The starting design was a 116-residue nanobody, modelled against a CBM-cenC domain-containing protein from Xylariales, where it lay across several strands and their neighbouring loops.

Target sequence: MTPFSPKSSCKLLAVAAFLIVGASADCNNKYCSRSEASTLSLRTTTPTQDYFVPNGDFECGLTPWTVQVPDSAITYFIGAPGHTSSNSFQVKFTPPSARTELGVSARIISAPVRVIPNTPYQLSFWTYFDNQRAGFIGVQFNNNPVYTIDATDHGYGGNFTLNTVNYTPKNDTVTIKFEYLFGGASGVASLDRIDSVTFAPVQ

Starting nanobody: EVQLVESGGGLVQPGRSLTLSCAASGFTFRKSFVGWYRQAPGKQRELVAAIPLFDADYADSVKGRFTISRDNAKNSIYLQMNSLRPEDTALYYCAALEIGTGQEYWGQGTQVTVSS

Nothing here was measured; every structure and outcome is a computed prediction. Numbering runs sequentially along each chain, without an antibody scheme.

The binder's F33, in CDR1, rested on a largely hydrophobic patch formed by target L102, G103, F136, L181 and F182. Binder L53 in CDR2 and L97 and I99 in CDR3 shared this patch, while framework Y37 hydrogen-bonded to the backbone of target L102. Nearby, binder D55 and D57 formed salt bridges with target R133 and R99, respectively. A script chose the changes, applying each round to the running best.

## Round 1: F54H, D57P

In CDR2, binder F54 lay against target R133, while D57 touched target S186 and paired with R99. With F54H and D57P, predicted binding suffered, and the starting design remained the running best.

H54 still met target R133, but P57 kept only S186. The lost salt bridge was a plausible cause, although neither change was tested alone.

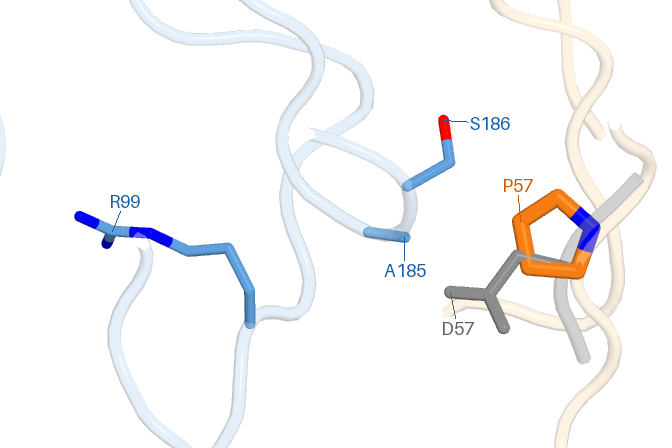
D57P is shown near target R99, A185 and S186, with the old side chain gray, the new one orange and target residues blue. Here and below, any dashes link polar atoms that lie close in one sampled model; some don't hold up in repeat predictions, and the text doesn't count them.

## Round 2: K31H, F33H

Both changes fell in CDR1, where K31 grazed target T148 and F33 covered the hydrophobic patch. In the model, K31H with F33H appeared to compromise binding severely, and both were dropped.

H31 made no lasting contact, and H33 reached only target L181. Histidine, smaller and more polar than phenylalanine, probably covered this greasy surface poorly.

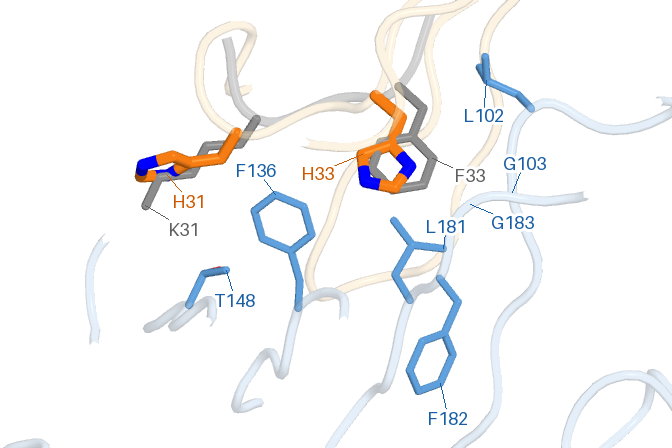
F33H and K31H are shown with target L102, F136, T148, L181 and F182.

## Round 3: V34M, P52D, G100L

Binder V34 and P52 both skimmed target L102, and P52 also brushed G183 and S186. In CDR3, the backbone of G100 hydrogen-bonded to target Q140. V34M, P52D and G100L together tightened the predicted hold, giving a new running best.

D52 settled against target G184 and A185, hydrogen-bonding to the backbone of A185 and S186 and to the S186 side chain. Binder L100 traded the Q140 bond for packing on target Y147, while M34 stayed marginal. Either the polar bonds or the added hydrophobic contact could have contributed.

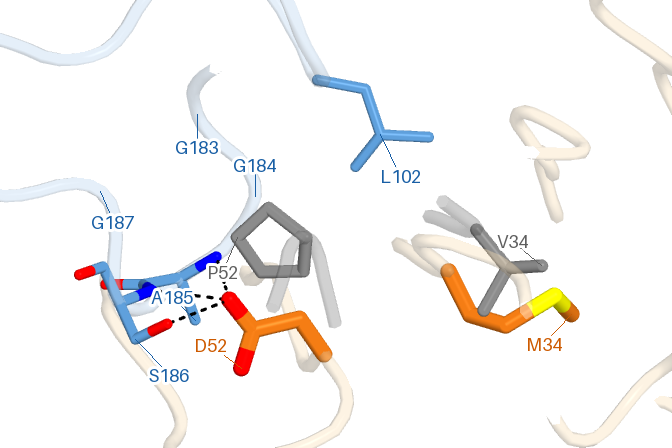
P52D and V34M are shown with target L102 and the G183–G187 loop.

## Round 4: D52S

D52S replaced the binder aspartate that bonded to target A185 and S186. Predicted affinity came out about level, and the running best kept D52.

S52 only brushed target S186, with small contact shifts elsewhere. The aspartate's hydrogen bonds therefore seemed dispensable, at least when a small polar residue took its place.

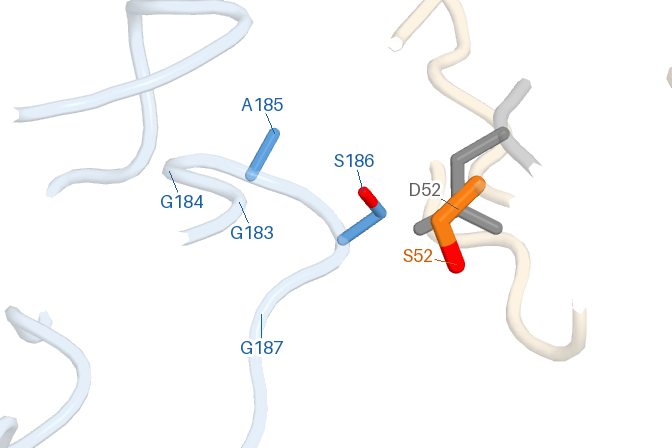
D52S is shown beside target G183 through G187.

## Round 5: A50Y, D52S, I99L

Binder A50 lay just within reach of target R99, L102 and A185, D52 held the A185 loop, and I99 rested on target F136 and L181. The predicted consequence of A50Y, D52S and I99L was much worse binding, so none was kept.

Y50 pressed on target L102 and S186, S52 lost steady contact, and L99 kept the isoleucine's partners. Binder F33 came away from target L102, G103 and L181. Since D52S alone was tolerated, the bulky tyrosine may have displaced F33, though I99L could also have mattered.

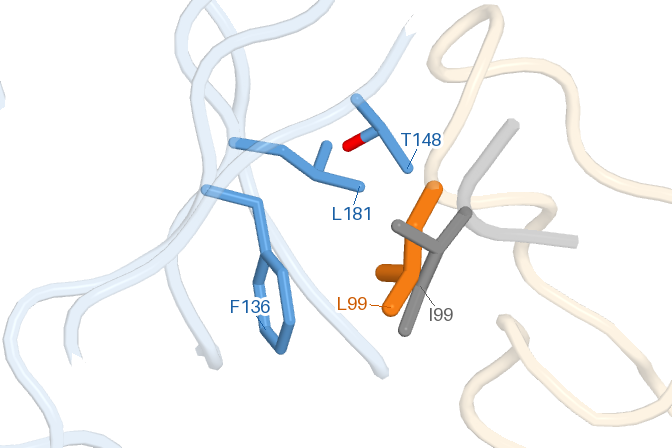
I99L is shown with target F136, T148 and L181.

## Round 6: M34V, D52P, I99L

M34V and D52P restored starting residues and came with I99L. Beforehand, binder M34 grazed target L102, D52 bonded to the A185 loop, and I99 met target F136 and L181. Predicted binding suffered greatly, and the running best stood.

The variant could not be placed reliably on the target, so no contacts explained the loss. I99L had now appeared in two heavy losses, but never alone.

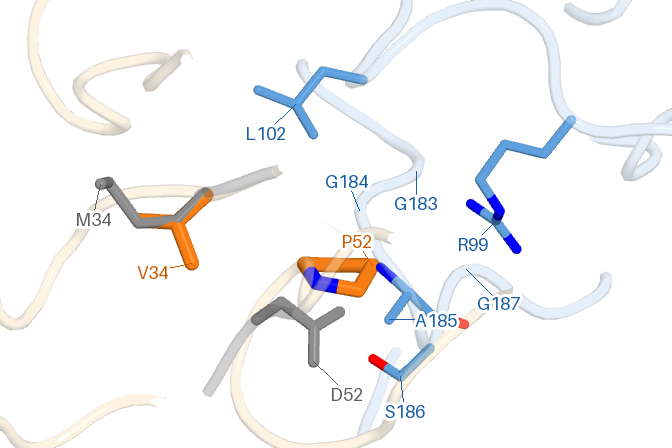
D52P and M34V are shown near target R99, L102 and G183–G187, with the variant laid onto the earlier design's pose.

## Round 7: D52M, I99V, L100I

Binder D52 lay on the target's A185 loop, I99 on target F136 and L181, and L100 on target Y147. By the calculation, D52M, I99V and L100I appeared to weaken binding, and they were discarded.

M52 turned toward target R133 and F136. V99 kept its partners and added target T148, while I100 moved to target P145, V146 and T148. Binder Y37 lost its hydrogen bond to target L102. The long methionine may have fitted poorly beside the loop and unsettled its neighbours.

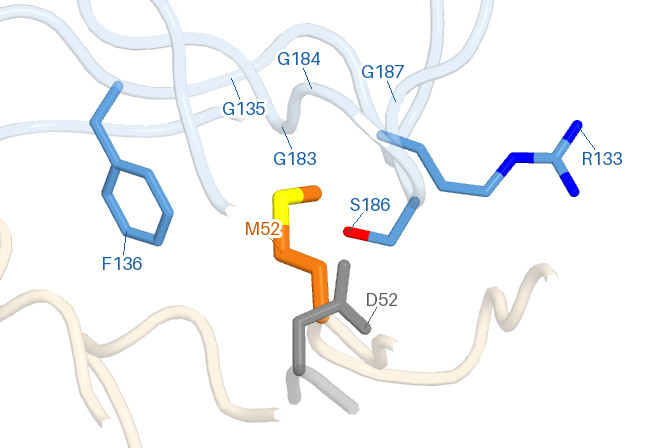
D52M is shown with target R133, F136, G184 and S186.

## Round 8: M34R, G35Y

Binder M34 and G35, in CDR1, each made only glancing contact with target L102. M34R and G35Y left the modelled hold neither clearly tighter nor looser, and were not adopted.

R34 had no stable partner, whereas Y35 lay against target L102 and A185 and hydrogen-bonded to the L102 backbone. The binder shifted, and its F33 lost target L102, G103 and G184 while gaining F182. The tyrosine may simply have replaced what it displaced.

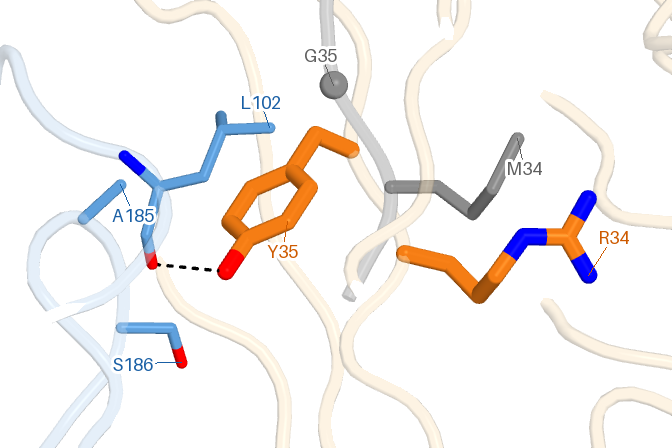
G35Y and M34R are shown with target L102, A185 and S186.

## Round 9: G102L

G102L altered a binder CDR3 glycine that had no lasting contact with the target. Predicted affinity went up, and this variant became the running best.

The binder's new L102 packed against target E179 and L181, and CDR2 gained contacts with target Q132 and R133. As the only change, the leucine earned the credit, probably by extending hydrophobic coverage over the strands.

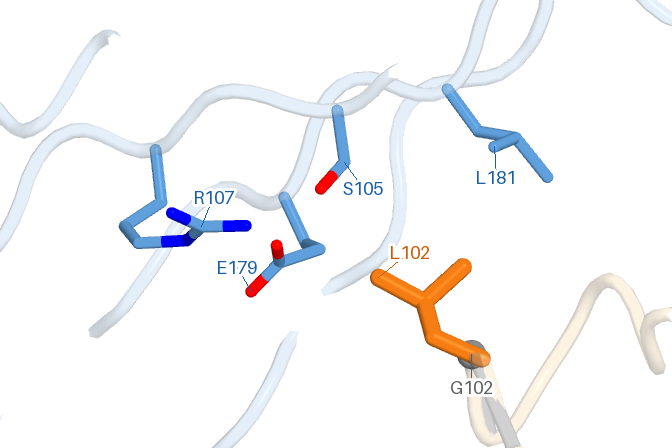
Binder G102L is shown with target S105, R107, E179 and L181.

## Round 10: M34I, D52Q, D55Y

Binder M34 skimmed target L102, D52 bonded to the A185 loop, and D55 touched target A185 and formed a salt bridge with R133. Under M34I, D52Q and D55Y, computed binding worsened sharply, and all were rejected.

I34 remained peripheral, Q52 left the loop for target F136, and Y55 met target R133 and hydrogen-bonded to Q132. Binder F54 lost both Q132 and R133. Removing the charge pair while lengthening residue 52 likely cost more than the new contacts returned.

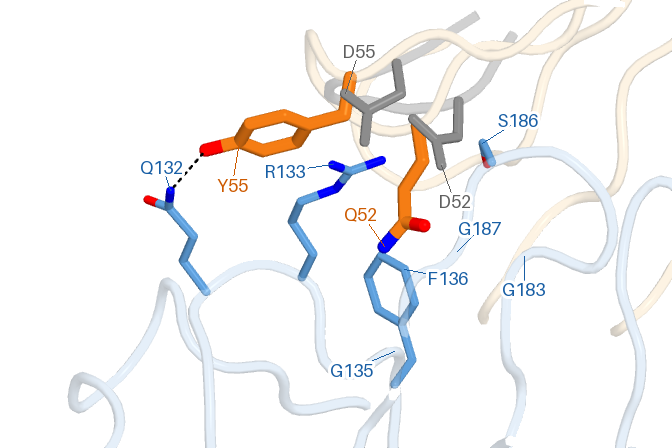
D52Q and D55Y are shown with target Q132, R133, F136 and S186.

## Round 11: A56T

Binder A56, in CDR2, scarcely reached target A185. With A56T, predicted binding was essentially unaffected, and the alanine stayed.

T56 made the same faint contact, suggesting that this position had room for a slightly larger side chain but little use for it.

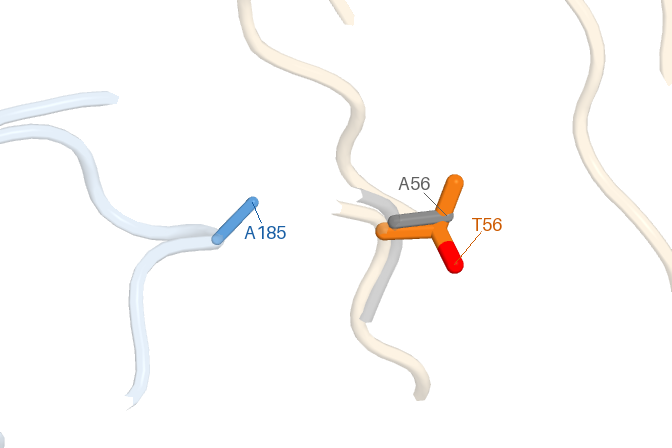
A56T is shown beside target A185.

## Round 12: F33D, G35V

Binder F33 spanned the hydrophobic patch out to target G183 and G184, while G35 grazed target L102. In the model, F33D with G35V appeared to compromise binding badly, and neither was retained.

D33 made only a hydrogen bond to target S186, and V35 met target L102 and A185. The binder shifted, bringing its D52 and D57 into salt bridges with target R133. These apparently could not compensate, perhaps because a charged aspartate is costly to bury where an aromatic ring had fitted.

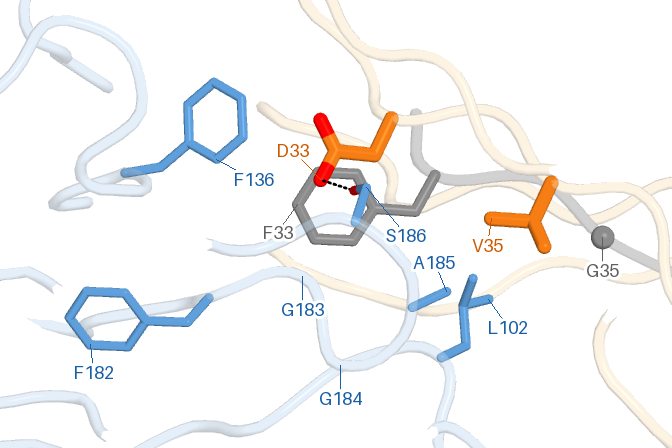
F33D and G35V are shown with target L102, F136 and F182–S186.

## Round 13: A56T, L100R, L102V

Binder A56 brushed target A185, binder L100 covered target P145, Y147 and T148, and binder L102 met target E179 and L181. A56T, L100R and L102V left the predicted hold about the same, so the running best was unchanged.

R100 hydrogen-bonded to the backbone of target P145, and V102 kept only target E179. The new bond may have offset lost packing; in this combination, neither leucine seemed essential.

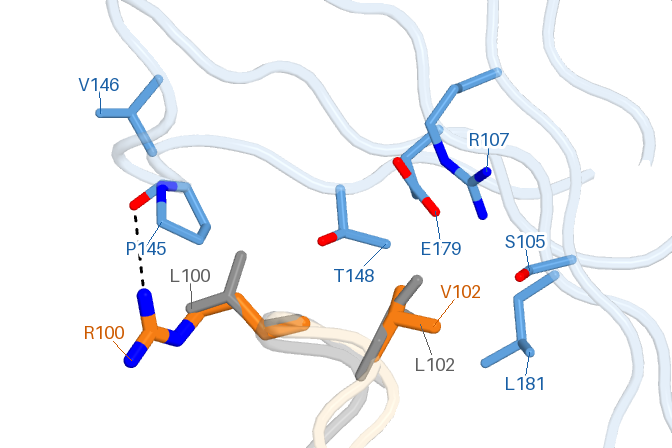
Binder L100R and L102V are shown with target P145, T148, E179 and L181.

## Round 14: F33S

F33S removed the binder ring that lay across target L102, G103, F136 and L181 through G184. Predicted affinity fell steeply, and F33 was retained.

S33 touched only target L102, hydrogen-bonding to its backbone. This single change isolated the importance of position 33 and suggested that one polar bond could not replace broad nonpolar burial.

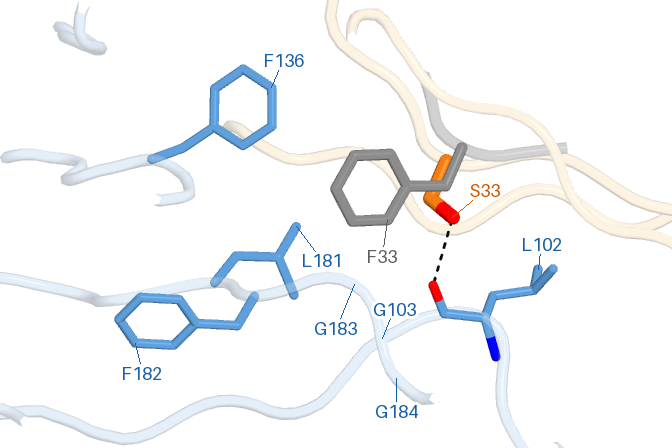
F33S is shown with target L102, G103, F136, L181 and F182.

## Round 15: R30S, K31M

In CDR1, R30 had no steady partner, while K31 by now formed a salt bridge with target D150. With R30S and K31M, computed binding improved, and both entered the running best.

S30 remained out of contact, and M31 merely grazed target F136. The contacts did not explain this gain, which came despite a lost salt bridge.

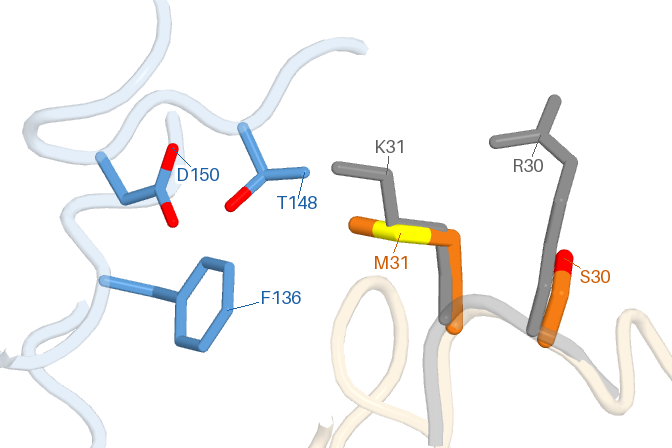
K31M and R30S are shown with target F136, T148 and D150.

## Round 16: F33V, D52S, L53I

Binder F33 covered the hydrophobic patch, and L53 touched target F136. Binder D52 now paired with target R99 and bonded to the backbone of G184 and A185. With F33V, D52S and L53I, predicted binding suffered, and the changes were set aside.

V33 reached only target L102, S52 skimmed target A185 and S186, and I53 kept F136. Valine, though hydrophobic, was probably too small to span the patch, but its effect was not isolated.

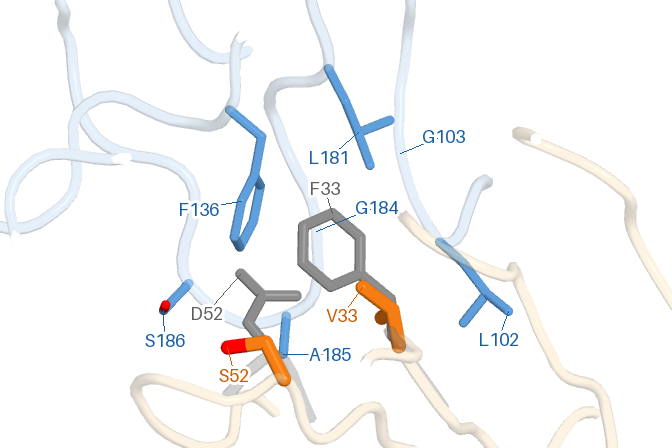
F33V and D52S are shown with target L102, F136, L181, A185 and S186.

## What this target wants from a binder

The overall best came from round 15. It carried R30S, K31M, V34M, P52D, G100L and G102L, and was predicted to bind far better than the start, with a confidently modelled interface.

Final nanobody: EVQLVESGGGLVQPGRSLTLSCAASGFTFSMSFMGWYRQAPGKQRELVAAIDLFDADYADSVKGRFTISRDNAKNSIYLQMNSLRPEDTALYYCAALEILTLQEYWGQGTQVTVSS

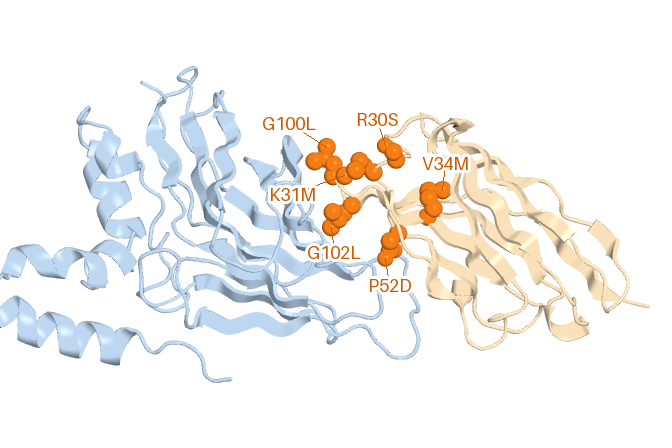
The final complex is shown with the target pale blue, the binder pale orange and side chains that differ from the start as orange spheres.

Above all, the predictions favored a large nonpolar ring at binder position 33, covering target L102, F136, L181 and F182. Binder Y37, L53, L97 and I99 surrounded this centre, although none was tested alone. In CDR3, leucine was favored over glycine at binder position 102, reaching target E179 and L181. Binder L100 covered target P145, Y147 and T148, though arginine at 100 with valine at 102 served about equally.

In CDR2, the predictions favored designs that kept aspartates at 55 and 57, facing target R133 and R99, and a short polar residue, aspartate or serine, at 52. Binder S30 and M31 were favored as a pair, for no evident structural reason.

The clearest thing to avoid was a small or polar residue at binder position 33. Designs with methionine or glutamine at 52, tyrosine at 50 or leucine at 99 also had weaker predicted binding, but those warnings were less certain because each change came with others.